User: A histidine sits on one of the helices of this site, on the anti-sigma factor antagonist of Mycolicibacterium psychrotolerans. How does the starting nanobody meet it?

Target: MIVVSDETTQADGHTALPSDRLFALDAIPMDGVVVLAARGEVDLTTAPVLADAIASHLAAAPYGLIVDLSNVDFLASAGMTVLLEGHQSARRSEKRFGVVADGRGTSRPMKLMGLDRELSLHATLSDALSDFR

Nanobody: QVQLQESGGGLVQPGGSLRLSCAASGDTSSIYTVGWYRQAPGHQRELVAVKTSGGSTYYTESVKGRFTISRDNARKMVYLQMNSLKPEDTAVYYCNAAELYSGANRYILEQYWGQGTQVTVSS

Co-folded model of the target and the binder:
């Protein structure tokens, strides 16, 4: 609970401990592919940030985009919608779109919802990058 | 940094109304969303309403048409008007704000939470 701002808030034990709700997203160019590396949770509040980053960086990436969710703890339905829309946008622009996910909070919910039939899901970034070459 | 303090909770009969208030202090210039969440005993915290800096609003299905989120930027206040209250609306309600810091290759969103205000709907 190191991210809480005050000891008094932490000591009370109510809902005063903010979760580690820092969401971060980094865009990493890699030989004509952009990797969007996310961490934290992708839910209704954070999904629009991911959507904007996908739109901006897909335009700039000649071959396509990889969304790396390996450090995402939880992917809500809003995040799955963003990934599907990113995939569709990439296809319209004749670009590739990959997703890296191998966790209970990410790949399992996507597979249960059948998204593995629509998206190129990869267990590792290396696998996703190999698919682009 | 943003600090949030809720008020306006209490006991109300079914069909009644309450208006929750959330006072924001600190540097609010980077606020990206404001919202209300609730948590009933034995349940996970759930989103009730969110309002973006662009003015769009979203509501969970069970409160649509009954609850209204609004924001007064000049007074640094966020409100939740709750009408036609039902016993299932009984929960602790939390104010939420999210700040977005973005650059060309980096996006960081930080969330801030109030301490909660109890709403009890009981006959």
């Amino acid at each position: 609970m190191i991210v809480v701002s005050d000891e008094t808030t932490q000591a009370d034990g109510h809902t005063a401990l903010p979760s580690d709700r820092l969401f971060a997203l980094d865009a990493i160019p890699m030989d004509g592919v952009v990797v969007l590396a996310a961490r934290g949770e992708v839910d209704l509040t954070t999904a629009p940030v991911l959507a904007d980053a996908i739109a901006s960086h897909l335009a700039a990436a000649p071959y396509g985009l990889i969304v790396d969710l390996s450090n995402v703890d939880f992917l809500a339905s809003a995040g799955m919608t963003v990934l599907l829309e990113g995939h569709q946008s990439a296809r319209r622009s004749e670009k590739r779109f990959g997703v890296v996910a191998d966790g209970r909070g990410t790949s399992r919910p996507m597979k249960l919802m059948g998204l593995d039939r629509e998206l190129s899901l990869h267990a590792t970034l290396s696998d996703a990058l190999s698919d682009f070459r | 940094q943003v600090q949030l303090q809720e008020s306006g909770g209490g006991l109300v009969q079914p069909g009644g109304s309450l208006r929750l208030s959330c006072a924001a202090s600190g540097d609010t210039s980077s606020i990206y969303t404001v919202g209300w969440y609730r948590q009933a005993p034995g349940h996970q915290r759930e989103l009730v309403a969110v309002k973006t800096s662009g003015g769009s609003t979203y509501y969970t299905e069970s409160v649509k048409g009954r609850f209204t989120i609004s924001r007064d930027n000049a007074r640094k206040m966020v409100y939740l008007q709750m009408n036609s209250l039902k016993p299932e609306d009984t929960a602790v309600y939390y104010c939420n704000a999210a700040e977005l810091y973005s650059g060309a290759n980096r996006y960081i969103l930080e969330q801030y939470w109030g301490q909660g205000t109890q709403v009890t709907v009981s006959s």

Expert: Every structure and every effect on binding here comes from computation, not experiment. Numbering is sequential along each chain, not an antibody scheme.

The nanobody's Tyr107 hydrogen-bonds to that histidine, His57. Its CDR3 loop pairs backbone to backbone with the target's strand at Phe23, Leu25 and Ala27. Each mutant is compared with the template, the best design so far.

User: Does Leu100 to Ile make the nanobody a weaker binder?

Expert: Yes, it is predicted to be weaker. Leu100, in CDR3, rests against the target's Val49, while the mutant has no reliable placement. Isoleucine is just as hydrophobic but branches nearer the backbone, so shape may be the problem.

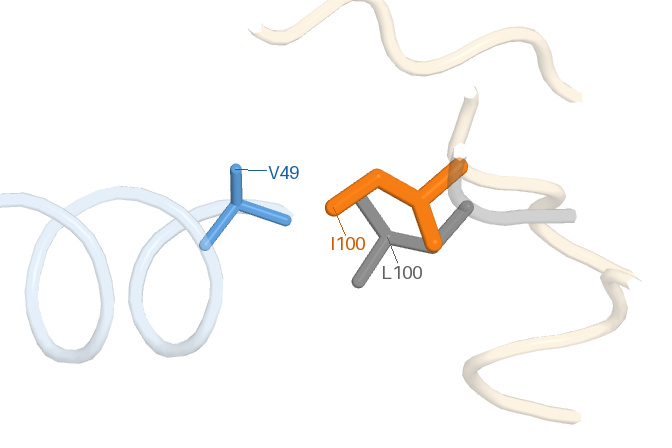
Leu100 to Ile beside the target's Val49, with the old side chain gray, the new one orange and target residues blue. Only one of the repeated predictions is pictured each time, with dashes for its possible hydrogen bonds; only those that persist from model to model count as bonds in the text.

User: Is Tyr58 to His with Leu109 to Val a downgrade from the template?

Expert: No, a predicted upgrade, and it becomes the template. In CDR2, His58 reaches the target's Leu44, where tyrosine had no consistent contact. In CDR3, Val109 keeps the backbone bond to the target's Phe23 and trades Thr45 for Val49. The nanobody shifts, and its Tyr32 gains a hydrogen bond to the backbone of the target's Thr45. Either mutation could be responsible.

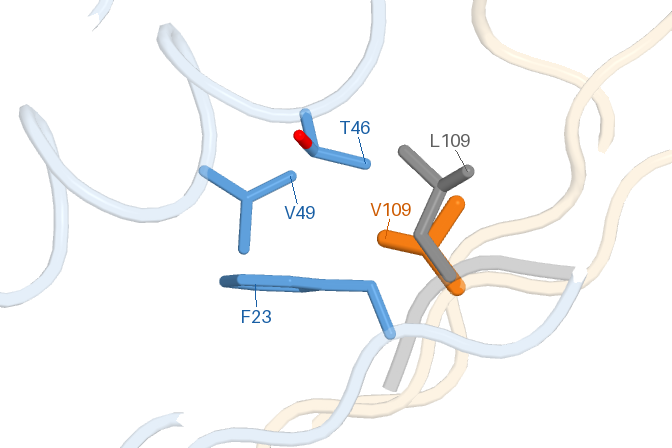
Leu109 to Val near the target's Phe23, Thr46 and Val49, with the old binder laid onto the new pose.

User: How's binding affected by Tyr32 to Gly, Asn105 to Tyr and Arg106 to Asp?

Expert: Very negatively, in the prediction, with no dependable binding position. Glycine removes the CDR1 ring lying on the target's Val49. In CDR3, tyrosine adds bulk beside the target's Ala27, and aspartate replaces a salt bridge to its Asp26 with a like charge. Each could hurt.

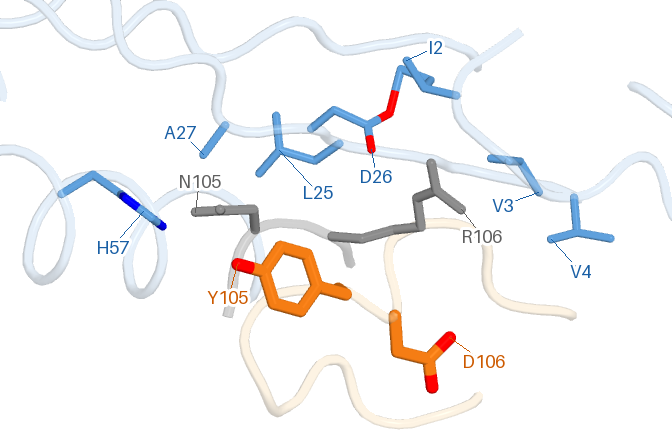
Asn105 to Tyr and Arg106 to Asp, laid onto the earlier pose near the target's Asp26, Ala27 and His57.

User: Would Ile31 to Leu make the binder better?

Expert: Probably not; predicted binding looks unchanged, so Ile31 stays. Neither side chain at this CDR1 position makes lasting contact with the target.

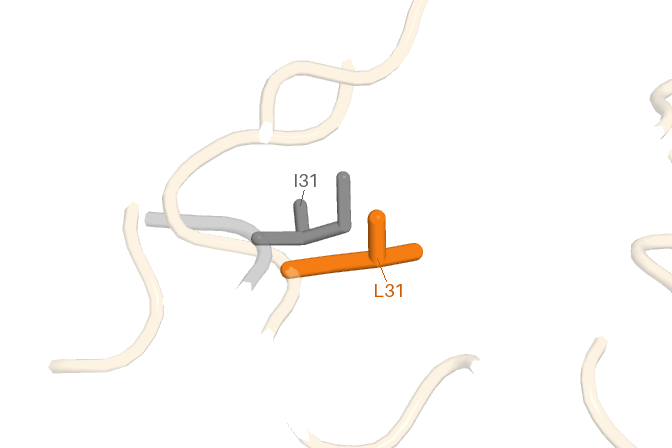
Ile31 to Leu, with no target residue close enough to draw.

User: Does Tyr107 to Phe weaken binding?

Expert: Yes, the modelled loss is large. Tyr107 nestles among the target's Leu25, Val49, Ala53 and His57, whereas the mutant cannot be placed with confidence. Phenylalanine lacks only the hydroxyl, which suggests that the hydrogen bond to His57 matters.

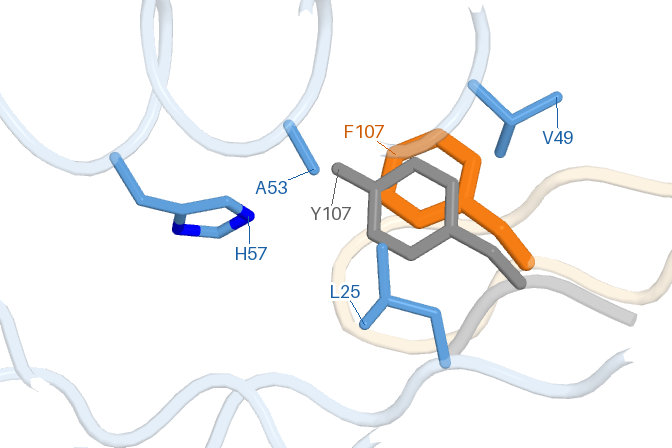
Tyr107 to Phe among the target's Leu25, Val49, Ala53 and His57.

User: Should Tyr107 to Val with Gln111 to Ser count as a downgrade?

Expert: Yes, a steep one as computed, and no convincing complex emerges. Valine gives up both ring and hydroxyl. Serine shortens CDR3's Gln111, which in the template touches the target's Thr45 and pairs with the backbone of its Arg21. The two effects cannot be separated.

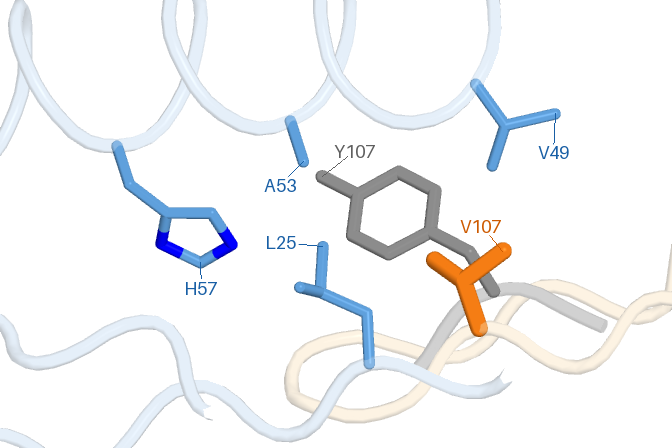
Tyr107 to Val among the target's Leu25, Val49, Ala53 and His57.

User: What happens to binding with Tyr32 to Met, Leu100 to Phe and Ile108 to Val?

Expert: It is predicted to fall. Met32 loses the tyrosine's hold on the target's Thr45 and Val49. In CDR3, Phe100 still meets Val49, and Val108 settles against the target's Leu22, which isoleucine only grazes. The missing tyrosine is a plausible cause, though it is not isolated.

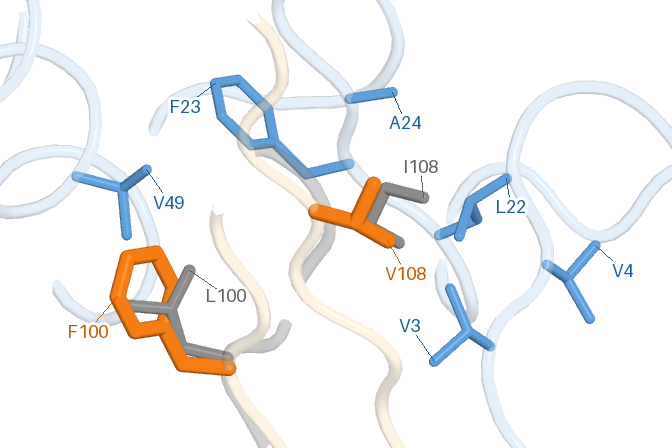
Ile108 to Val and Leu100 to Phe near the target's Leu22, Phe23 and Val49.

User: Would Tyr32 to Ser, Ile108 to Gln and Gln111 to Leu improve the binder?

Expert: Probably not; it looks far worse in the model, and its position is uncertain. Serine is probably too short to replace Tyr32's contacts, glutamine brings a polar group near the target's Leu22 and Phe23, and leucine removes an amide beside its Thr45.

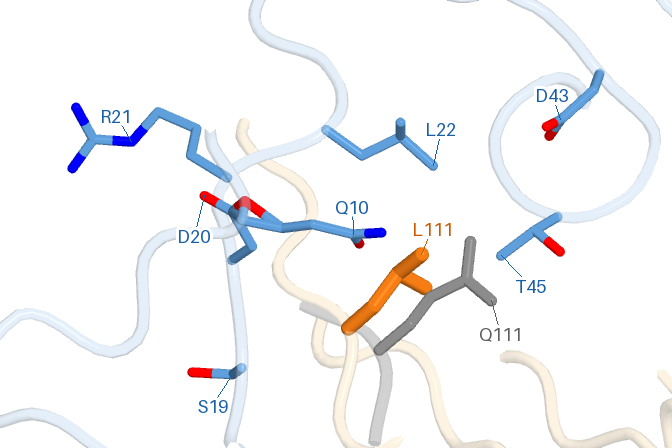
Gln111 to Leu near the target's Asp20, Arg21, Leu22 and Thr45.

User: Does Asn105 to Val make it a weaker binder?

Expert: Yes, weaker by prediction. The backbone bond to the target's Ala27 survives, but the packing against that residue goes and the nanobody shifts. Valine's early branching may fit less well there.

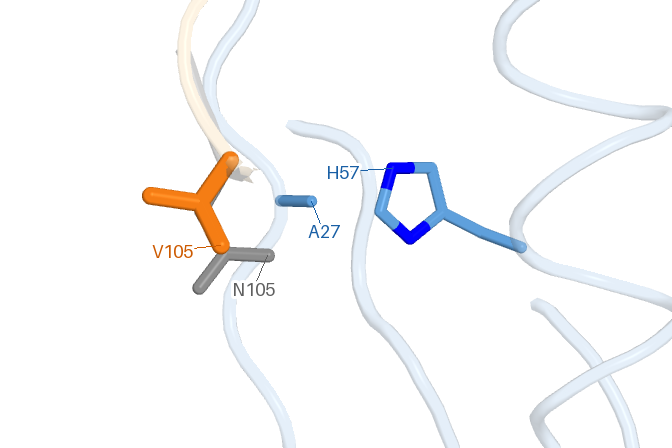
Asn105 to Val beside the target's Ala27 and His57.

User: Is the Tyr107 to Asn mutant a step down from the template?

Expert: Yes, a computed step down. Asn107 keeps the backbone bond to the target's Leu25 and still touches Val49, but loses the other packing and the hydrogen bond to His57. The nanobody's Tyr32 also leaves Val49, while its Arg106 gains packing on the target's Asp26. A small polar residue apparently cannot fill the tyrosine's space, though the contacts do not explain why it costs less than phenylalanine.

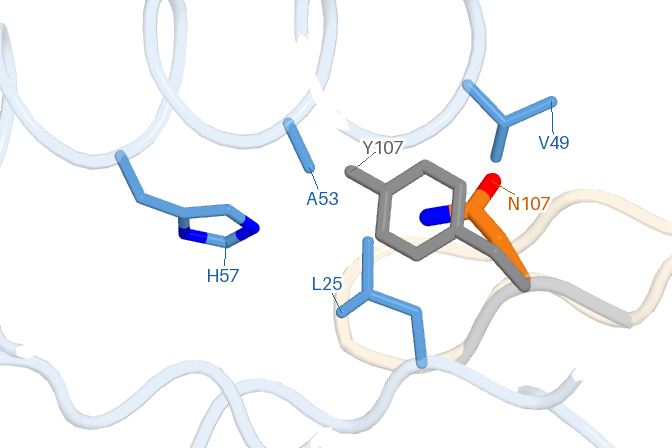
Tyr107 to Asn among the target's Leu25, Val49, Ala53 and His57.

User: How's binding affected by Glu110 to Asp?

Expert: Positively, as modelled, and this becomes the template. Glu110 in CDR3 only brushes the target, whereas Asp110 forms a salt bridge with the target's Arg21. The nanobody's Ile108 now leans on that arginine, and its Val109 gains packing and a backbone bond with the target's Leu22. The shorter side chain seems to place the same charge better.

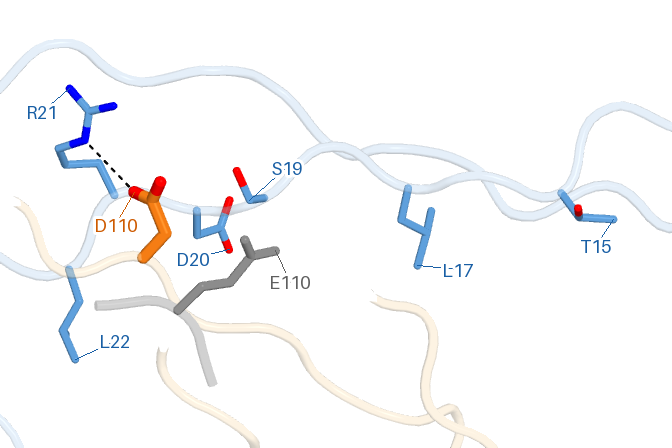
Glu110 to Asp near the target's Asp20, Arg21 and Leu22.

User: Would Val50 to Thr make the binder better?

Expert: Probably, yes; predicted binding improves, and Thr50 joins the template. This CDR2 position goes from packing against the target's Leu44 to skimming it. Threonine swaps a methyl for a hydroxyl, but no new contact explains the gain.

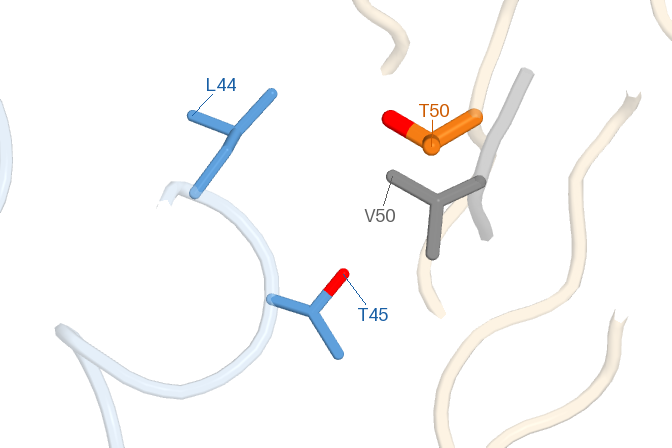
Val50 to Thr beside the target's Leu44 and Thr45.

User: Do Tyr101 to Phe and Ala104 to Ile weaken binding?

Expert: No, computed binding is about the same despite a shift in position, and the template stays. Both lie in CDR3. Residue 101 has no stable contact either way, and residue 104 bonds to the target's His57 through its backbone, which isoleucine also does.

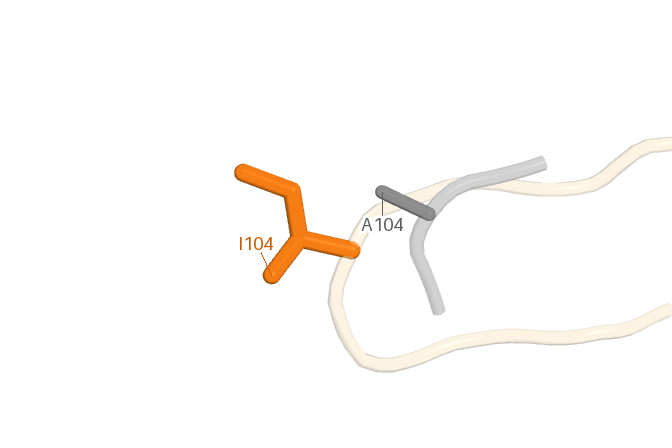
Ala104 to Ile, with no target residue close enough to draw.

User: Should Val109 to Leu be considered a downgrade?

Expert: Yes, a large predicted downgrade. Leucine keeps the backbone bonds to the target's Leu22 and Phe23 but no longer packs against Phe23, and the nanobody's Tyr32 loses its bond to the target's Thr45. The smaller, strand-favoring valine seems to fit better between strand and helix.

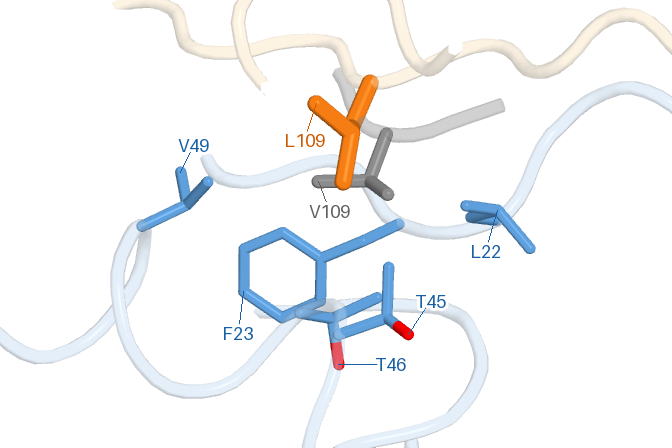
Val109 to Leu among the target's Leu22, Phe23, Thr45, Thr46 and Val49.

User: How do Ser30 to Arg, Ala98 to Leu and Asn105 to Thr affect binding?

Expert: Positively, by prediction, and all three enter the template. In CDR3, Ala98 hardly reaches the target's Thr45, while Leu98 presses on both Thr45 and Leu22. Position 30, in CDR1, has no persistent contact before or after. Thr105, like the earlier valine, keeps the backbone bond to the target's Ala27 but loses the packing. Leucine filling a gap is a likely explanation, though no mutant tests it alone.

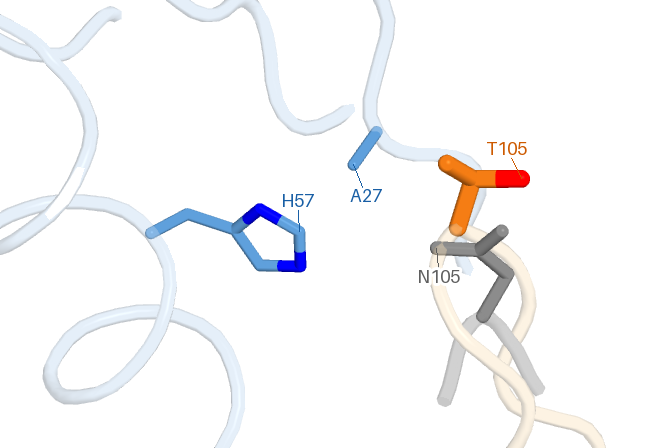
Asn105 to Thr beside the target's Ala27 and His57.

User: Would Gly54 to Lys with Tyr112 to Phe be an improvement?

Expert: Probably not; modelled binding looks unchanged, and neither is kept. Position 54 in CDR2 still has no steady partner. Phe112 in CDR3 picks up a contact with the target's Ser19, but a small polar residue probably offers a ring little.

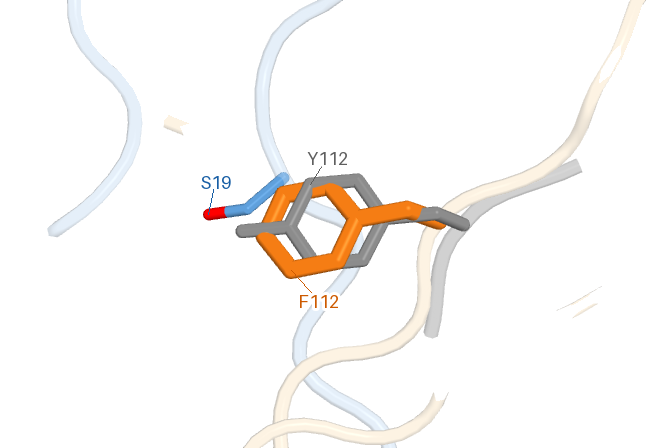
Tyr112 to Phe beside the target's Ser19.

User: Do Tyr32 to Leu, Leu100 to Val and Asp110 to Gln make a weaker binder?

Expert: Yes, it is expected to be much weaker. Leu32 loses the tyrosine's contacts with the target's Thr45 and Val49, although Val100 still reaches Val49. Neutral Gln110 gives up the salt bridge to the target's Arg21 and lies against Asp20. The nanobody shifts, its His58 leaving the target's Leu44 and its Leu98 leaving Leu22. Several losses may add up.

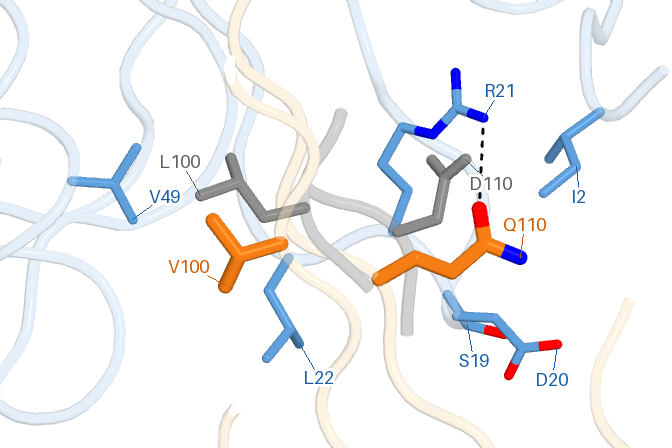
Asp110 to Gln and Leu100 to Val near the target's Asp20, Arg21, Leu22 and Val49.

User: Is Thr50 to Val a downgrade?

Expert: No, essentially a lateral move in the prediction, so Thr50 stays. Valine packs against the target's Thr45, where threonine lightly touches Leu44 and Thr45. Threonine's earlier advantage may depend on the surrounding residues, which have since changed.

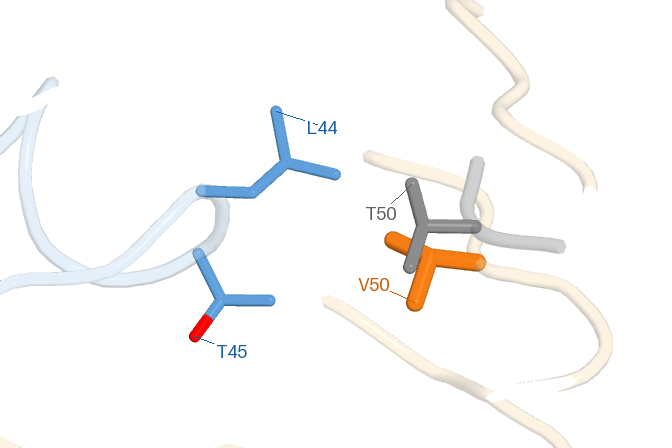
Thr50 to Val beside the target's Leu44 and Thr45.

User: Which design is best overall?

Expert: The current template, carrying Ser30 to Arg, Val50 to Thr, Tyr58 to His, Ala98 to Leu, Asn105 to Thr, Leu109 to Val and Glu110 to Asp. It is predicted to bind far better than the start, with a confidently modelled interface.

Its sequence: QVQLQESGGGLVQPGGSLRLSCAASGDTSRIYTVGWYRQAPGHQRELVATKTSGGSTHYTESVKGRFTISRDNARKMVYLQMNSLKPEDTAVYYCNALELYSGATRYIVDQYWGQGTQVTVSS

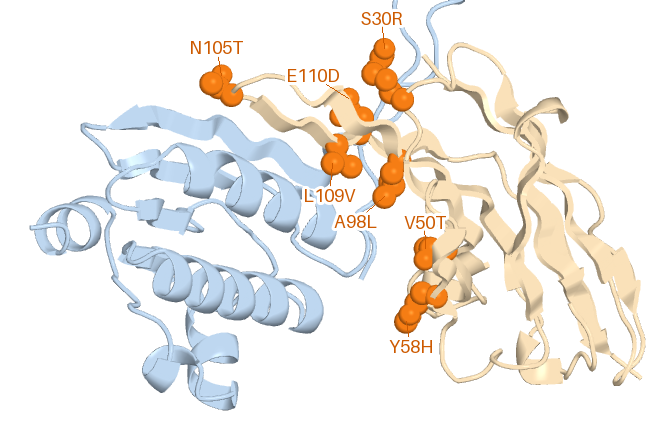
The whole final complex, with the target pale blue, the binder pale orange and side chains that differ from the start as orange spheres.

User: What does this target want from a binder?

Expert: The predictions favor a CDR3 that pairs with the target's backbone between Asp20 and Ala27. Within that loop they favor tyrosine at 107, offering a ring for the hydrophobic patch and a hydroxyl for the target's His57, and compact valine at 109. The binder's Arg106 and Asp110 supply opposite charges for the target's Asp26 and Arg21.

Around this core, the favored design covers the target's Thr45 and Val49 with Tyr32, Leu98 and Leu100, and the target's Leu44 with His58, though of these only position 100 is tested alone.

The predictions argue against replacing the binder's Tyr107, even with phenylalanine, and against leucine at 109, isoleucine at 100 or valine at 105. Every mutant lacking Tyr32 or removing either salt bridge also fares worse, always alongside other mutations. The substitutions tried at binder positions 31, 54, 101, 104 and 112 make little computed difference.